The surface covered by the binder was a mostly helical face of a colicin D immunity protein domain-containing protein from Bacillaceae, where exposed aromatic and aliphatic side chains lay beside a run of acidic ones. Every complex described here was modeled, and every binding outcome is a prediction from those models, not a measurement.

Target sequence: MDDLLRCVKGYLEGDLLPERFSYDFLAMYVSHFDDGDLAERYIDALDDISEACGWYEPNPDHRKDYKDYIGEEELKQVVQEKYQAIKSLLDKST

Starting minibinder, 84 residues: MRRRRERRIERFVRFGRDRLKAALARFEKNGEPFSRLEILFAKELARRFFGMDAEELARLFKEILKSKESFAYFLRLLLSKIDQ

Structure prediction before any mutation:
Amino acid sequence: MDDLLRCVKGYLEGDLLPERFSYDFLAMYVSHFDDGDLAERYIDALDDISEACGWYEPNPDHRKDYKDYIGEEELKQVVQEKYQAIKSLLDKST
Amino acid sequence: MRRRRERRIERFVRFGRDRLKAALARFEKNGEPFSRLEILFAKELARRFFGMDAEELARLFKEILKSKESFAYFLRLLLSKIDQ
């Protein structure tokens, strides 16, 4: 869990490029897949981030293959929104 | 609870399958190489659909990644398995 959130924070702070972030997040997300670790209250936000990573395609010519592929701008918007939602939930529980 | 996990897995499989089909079509049309993300999806789907452990995956992928033709052949087998 903390690994996923550290990855998101690193991306939003500019420490990871979008292509590296989307790869690293998905790799860690699938390692938690059958695990009981993911808290149910955050899981929707993490699922949304993983979906955005799954649709992120850095090559604009390849984005023509499916209408649902997204670029860097939409990836960042989704990640910022969902990370803010997770932070809000964490602040309430303290 | 079980239905949410099943929907999550189905969504991931759909993303992986769709990306691998598109990548294979590009390879077949004009020989474009496969990305790291496409290799990630192939590994995770092979784990789930062929029941491979980490050691088996490592040995297999070491061999099939020696050429894009070998990897493309494996993708055809994997996609056929997924579509069953």

The first candidate carried Arg19→Glu in the binder's first helix. The arginine had hydrogen-bonded to the target backbone at Gly54 and Tyr56, paired with Glu57 and rested on Tyr69. The calculation disfavored the change. No reliable pose emerged, plausibly because an acid now faced the target's Glu57.

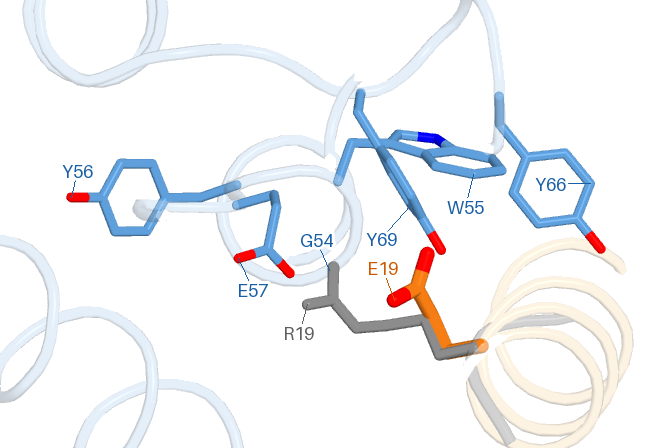
Arg19→Glu overlaid on the earlier pose, with the old side chain gray, the new one orange, and target residues including Gly54, Tyr56 and Glu57 blue. The close-ups each come from a single predicted structure, whose polar contacts are dashed; only those that persist from model to model count as bonds in the text.

Glu44→Gln altered a second-helix residue that only grazed the target's Val30. The calculation was indifferent, and the starting design remained the incumbent. Glutamine settled against Val30, but contacts slipped elsewhere, including binder Arg4's salt bridge to target Glu40.

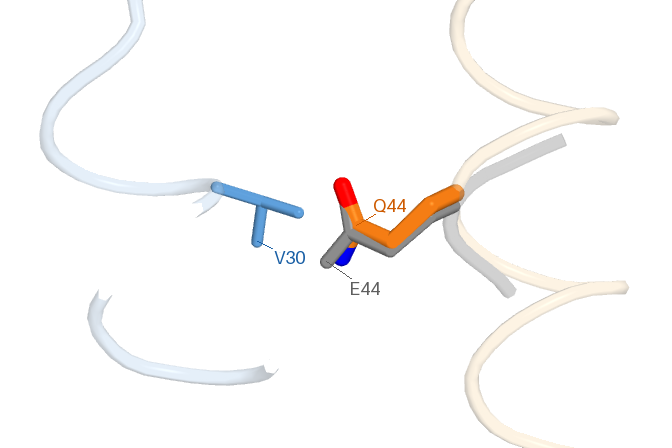
Glu44→Gln beside target Val30.

Ala22→Pro replaced a first-helix alanine that just reached the target's Tyr69. This candidate was favored and became the incumbent. Proline made only glancing contact with target Asp65 and Tyr69, so the contacts did not explain the gain.

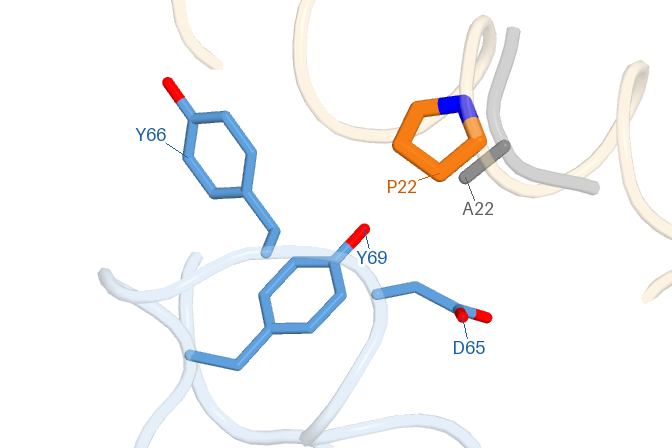
Ala22→Pro with target Asp65, Tyr66 and Tyr69.

Next came Ile9→Trp/Arg19→Lys/Leu40→Ile. In the incumbent, Ile9 had no persistent partner, Arg19 held the target segment around Glu57, and Leu40 lay across target Tyr23, Leu26 and Ala27. The combination was disfavored. Tryptophan reached target Phe33, lysine kept the salt bridge but lost Gly54 and Tyr69, and isoleucine retained only Tyr23. Either loss could have mattered, but the effects could not be separated.

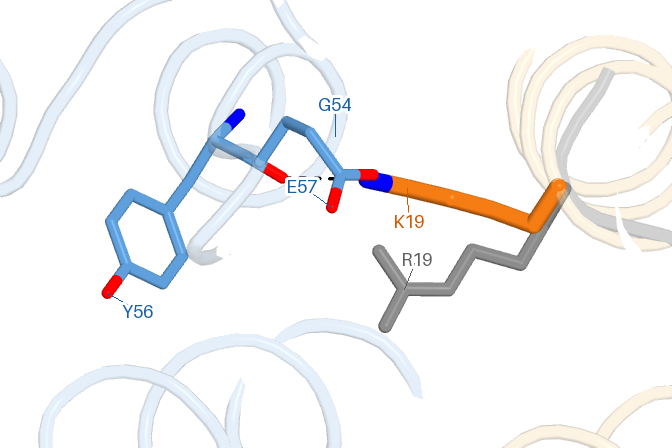
Arg19→Lys near target Gly54, Tyr56 and Glu57, with the old binder overlaid on the new pose.

Phe12→Asp exchanged a first-helix ring that sat against the target's Val30 and Phe33. It was disfavored by the calculation. Aspartate found no lasting contact, the pose shifted, and binder Arg8 lost its salt bridge to target Asp47. A carboxylate was probably a poor cover for this hydrophobic patch.

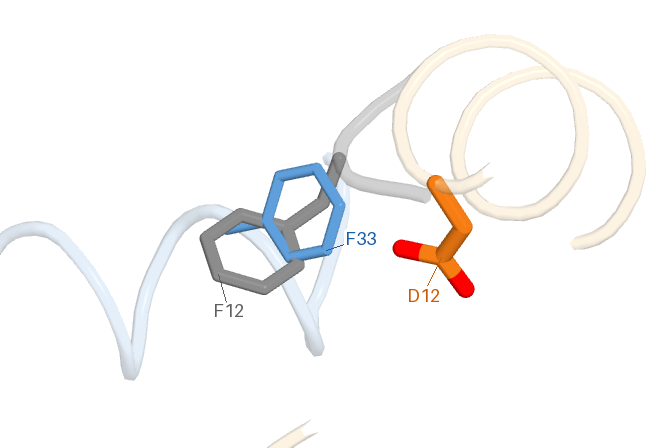
Phe12→Asp near target Phe33, with the old binder overlaid on the new pose.

Phe15→Met changed the ring one turn along, which leaned on target Glu51 and Trp55. The calculation strongly favored this candidate, making it the incumbent. Methionine kept both partners and added Gly54, while binder Arg19 gained contact with Trp55, and binder Arg8 and Asp18 gained hydrogen bonds to target Tyr29 and Tyr69, respectively. A slender, flexible side chain may have let the helix seat better than the rigid ring had.

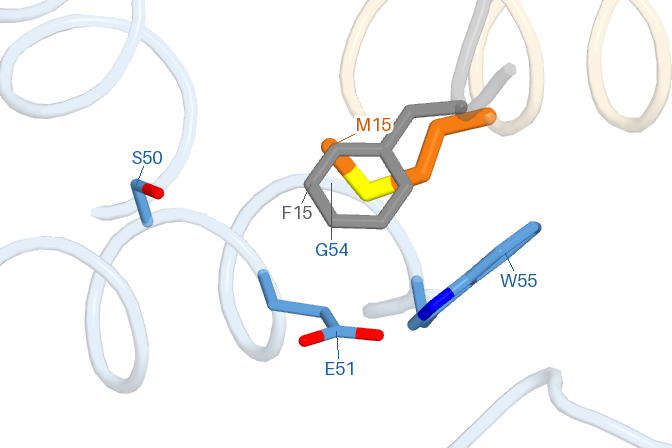
Phe15→Met among target Ser50, Glu51, Gly54 and Trp55.

In Arg8→Leu, the outgoing arginine had touched target Tyr29, Phe33, Leu38 and Ile43, hydrogen-bonding to the tyrosine and also pairing with Asp47. The replacement was disfavored. Leucine touched only Asp47, apparently lacking the reach and charge to serve this mixed hydrophobic and acidic site.

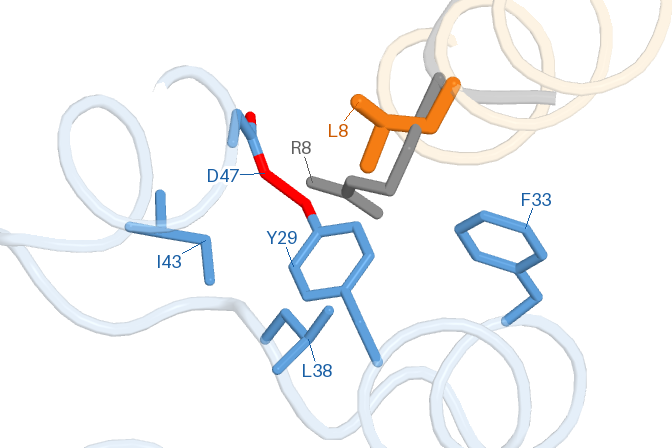
Arg8→Leu with target Tyr29, Phe33, Leu38, Ile43 and Asp47.

Arg19→Gln revisited the arginine that now engaged the target's Trp55, Tyr69, Glu57 and Tyr56 backbone. The calculation disfavored it. Glutamine preserved the aromatic contacts and bonded to the backbone of target Gly54, but made no salt bridge. Together with the glutamate result, this suggested that positive charge mattered here.

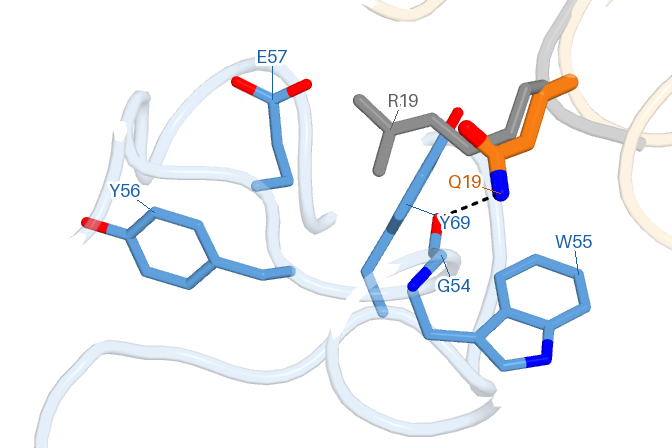
Arg19→Gln beside target Gly54 through Glu57 and Tyr69.

Asp18→Leu replaced a residue that lay against target Trp55 and Tyr66, hydrogen-bonding to Tyr66 and, through the backbone, to Tyr69. The result was essentially a tie, so the incumbent stayed. Leucine kept the packing and the backbone bond, implying that the bond to Tyr66 was dispensable.

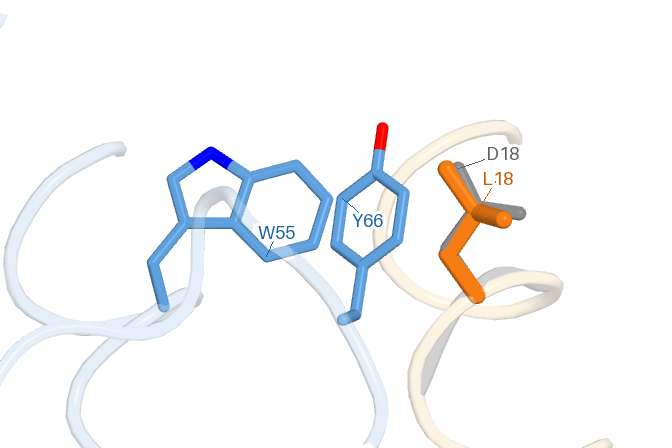
Asp18→Leu against target Trp55 and Tyr66.

Arg11→Lys swapped the binder's salt-bridge partner for target Glu51. It was neither favored nor disfavored, and was not kept. Lysine bridged both Glu51 and Asp47, although binder Arg8 lost target Tyr29 and Leu38. Either cation seemed to suit this acidic stretch.

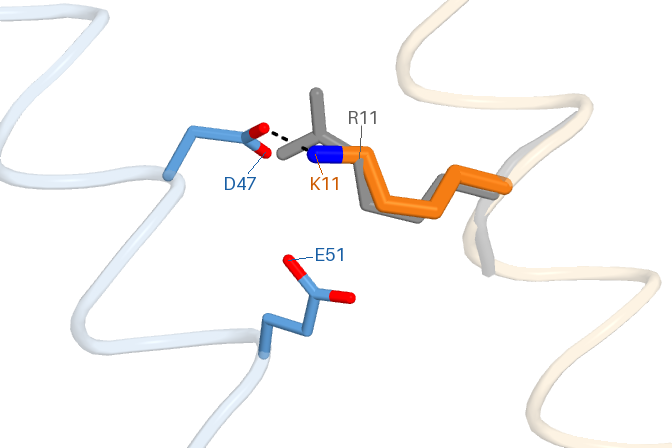
Arg11→Lys with target Asp47 and Glu51.

Arg14→Lys/Asp18→Gly/Leu40→Phe involved an arginine with no stable contact, the aspartate on target Trp55 and Tyr66, and the leucine on target Tyr23, Leu26 and Ala27. The calculation showed no real preference, leaving the incumbent in place. Lysine reached target Trp55 and Asp68, glycine kept only the backbone bond to Tyr69, and phenylalanine extended the leucine's footprint to Val30. Gains and losses may have cancelled.

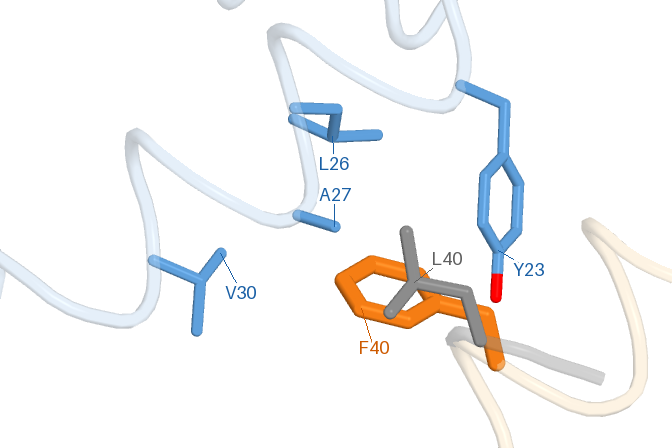
Leu40→Phe over target Tyr23, Leu26, Ala27 and Val30.

Arg14→Lys/Asp18→Ile/Leu37→Val changed the same arginine and aspartate, plus a leucine that brushed target Tyr23, Leu26, Cys53, Gly54 and Tyr56. This candidate came out about level and was set aside. Lysine found no regular partner, isoleucine covered target Trp55 and Tyr66, and valine rested on Tyr23. Binder position 18 again appeared tolerant.

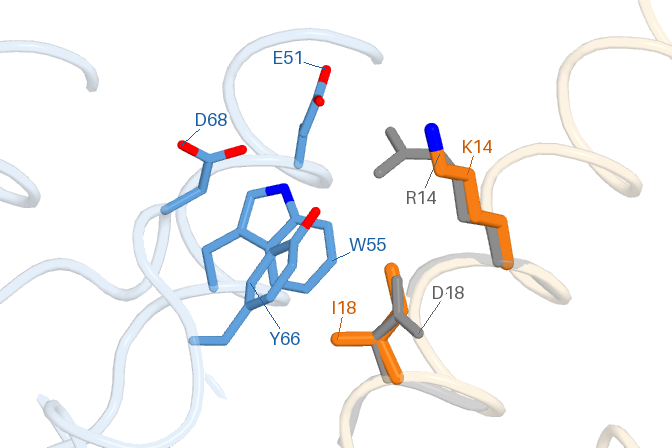
Asp18→Ile/Arg14→Lys with target Glu51, Trp55, Tyr66 and Asp68.

In Arg36→Asp/Phe41→Ile/Ser80→Ala, the arginine had touched target Tyr23, the phenylalanine had touched Leu26 and Gly54, and the fourth-helix serine had no consistent contact. The calculation favored the set, and all three were carried forward. Aspartate stayed on Tyr23, isoleucine kept Leu26, and alanine remained unengaged. Elsewhere, binder Arg11 gained salt bridges to target Asp47 and Asp48, while binder Arg8 let go of Tyr29. The added charge pairing may have helped, but no single replacement could be credited.

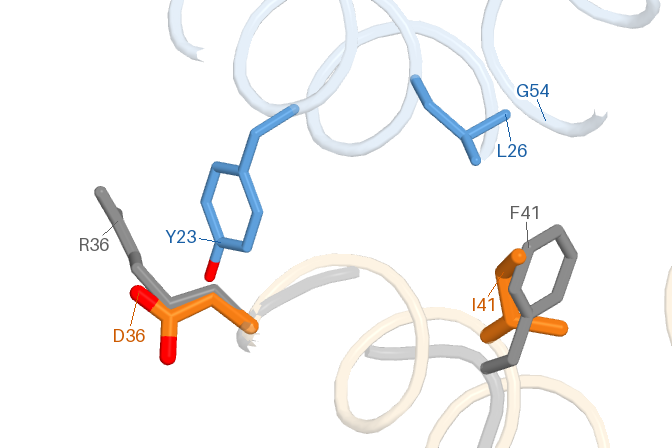
Phe41→Ile/Arg36→Asp near target Tyr23, Leu26 and Gly54.

Arg8→Leu/Arg48→Gln/Ala54→Asp followed. Binder Arg8 then lay on target Ile43 and Asp47, Arg48 touched target Phe33 and paired with Asp34, and the binder's Ala54 had no settled contact. This candidate was strongly disfavored. Leucine shifted to Phe33, glutamine scarcely reached Asp34, the new aspartate stayed unengaged, and binder Glu44 came close to the like-charged Asp34. Losing Arg8 was a likely contributor, given its earlier result, and so was making the binder more negative against an acidic target.

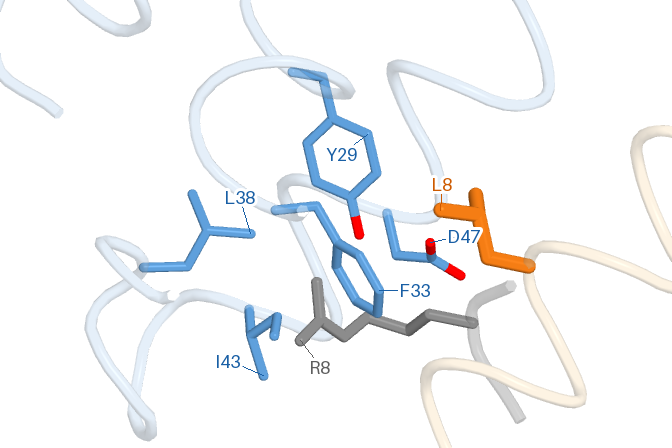
Arg8→Leu amid target Tyr29, Phe33, Leu38, Ile43 and Asp47.

Arg48→Gln was then made alone, at the arginine on target Phe33 and Asp34. The calculation registered little difference, and the incumbent held. Glutamine only skimmed those residues, but binder Arg5 took up a salt bridge to Asp34, perhaps compensating. This replacement by itself therefore did not account for the preceding large drop.

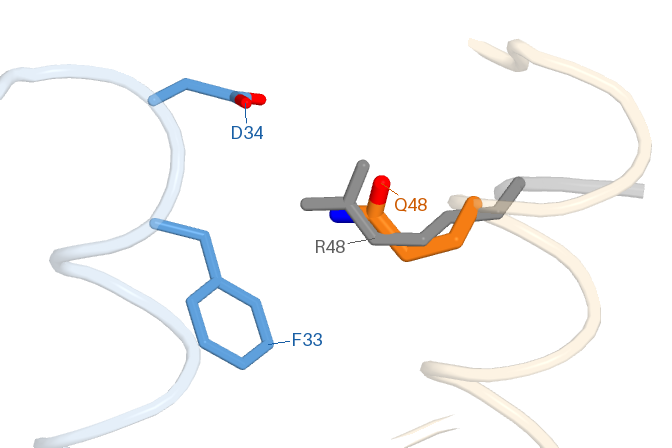
Arg48→Gln beside target Phe33 and Asp34.

Arg4→Ile replaced an arginine that rested on target Ile43 and paired with Asp44. Neither version was clearly favored, so arginine stayed. Isoleucine lay against target Glu40 and Ile43, and binder Arg8 regained its hydrogen bond to Tyr29, which may have offset the missing salt bridge.

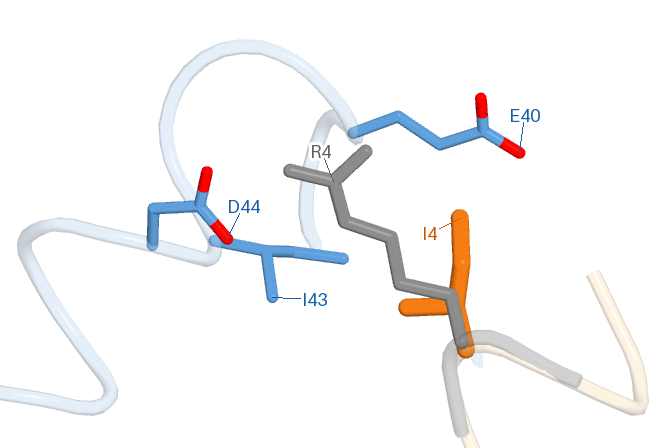
Arg4→Ile with target Glu40, Ile43 and Asp44.

The best design overall carried Phe15→Met/Ala22→Pro/Arg36→Asp/Phe41→Ile/Ser80→Ala. The calculation strongly favored it over the start, and its interface was modeled with confidence.

Final sequence: MRRRRERRIERFVRMGRDRLKPALARFEKNGEPFSDLEILIAKELARRFFGMDAEELARLFKEILKSKESFAYFLRLLLAKIDQ

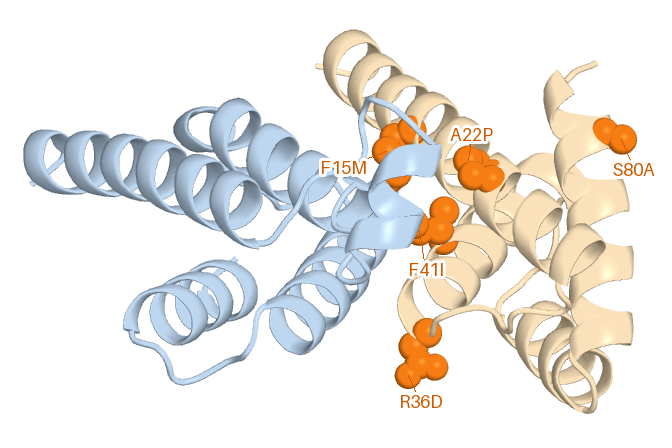
The whole final complex, with the target pale blue, the binder pale orange and the side chains that differ from the start as orange spheres.

The predictions favored a binder whose first helix carried much of the interface. That meant arginine at position 8, reaching target Ile43 and Asp47; a hydrophobic ring at 12, covering Val30 and Phe33; flexible methionine at 15, against Gly54 and Trp55; and arginine at 19, joining backbone hydrogen bonds to a salt bridge with Glu57. Either arginine or lysine served at binder position 11, and proline was preferred to alanine at 22 for reasons that remained unclear.

On the second helix, the favored design kept hydrophobic side chains at 40 and 41 over the patch around target Leu26, though binder Ile41 was supported only together with Asp36 and Ala80. Binder positions 4, 18, 44 and 48 tolerated the single replacements tried. The predictions argued against acids at 12 or 19, against shorter neutral side chains in place of Arg8 or Arg19, and, more tentatively, against giving up several positive charges at once opposite this acidic surface.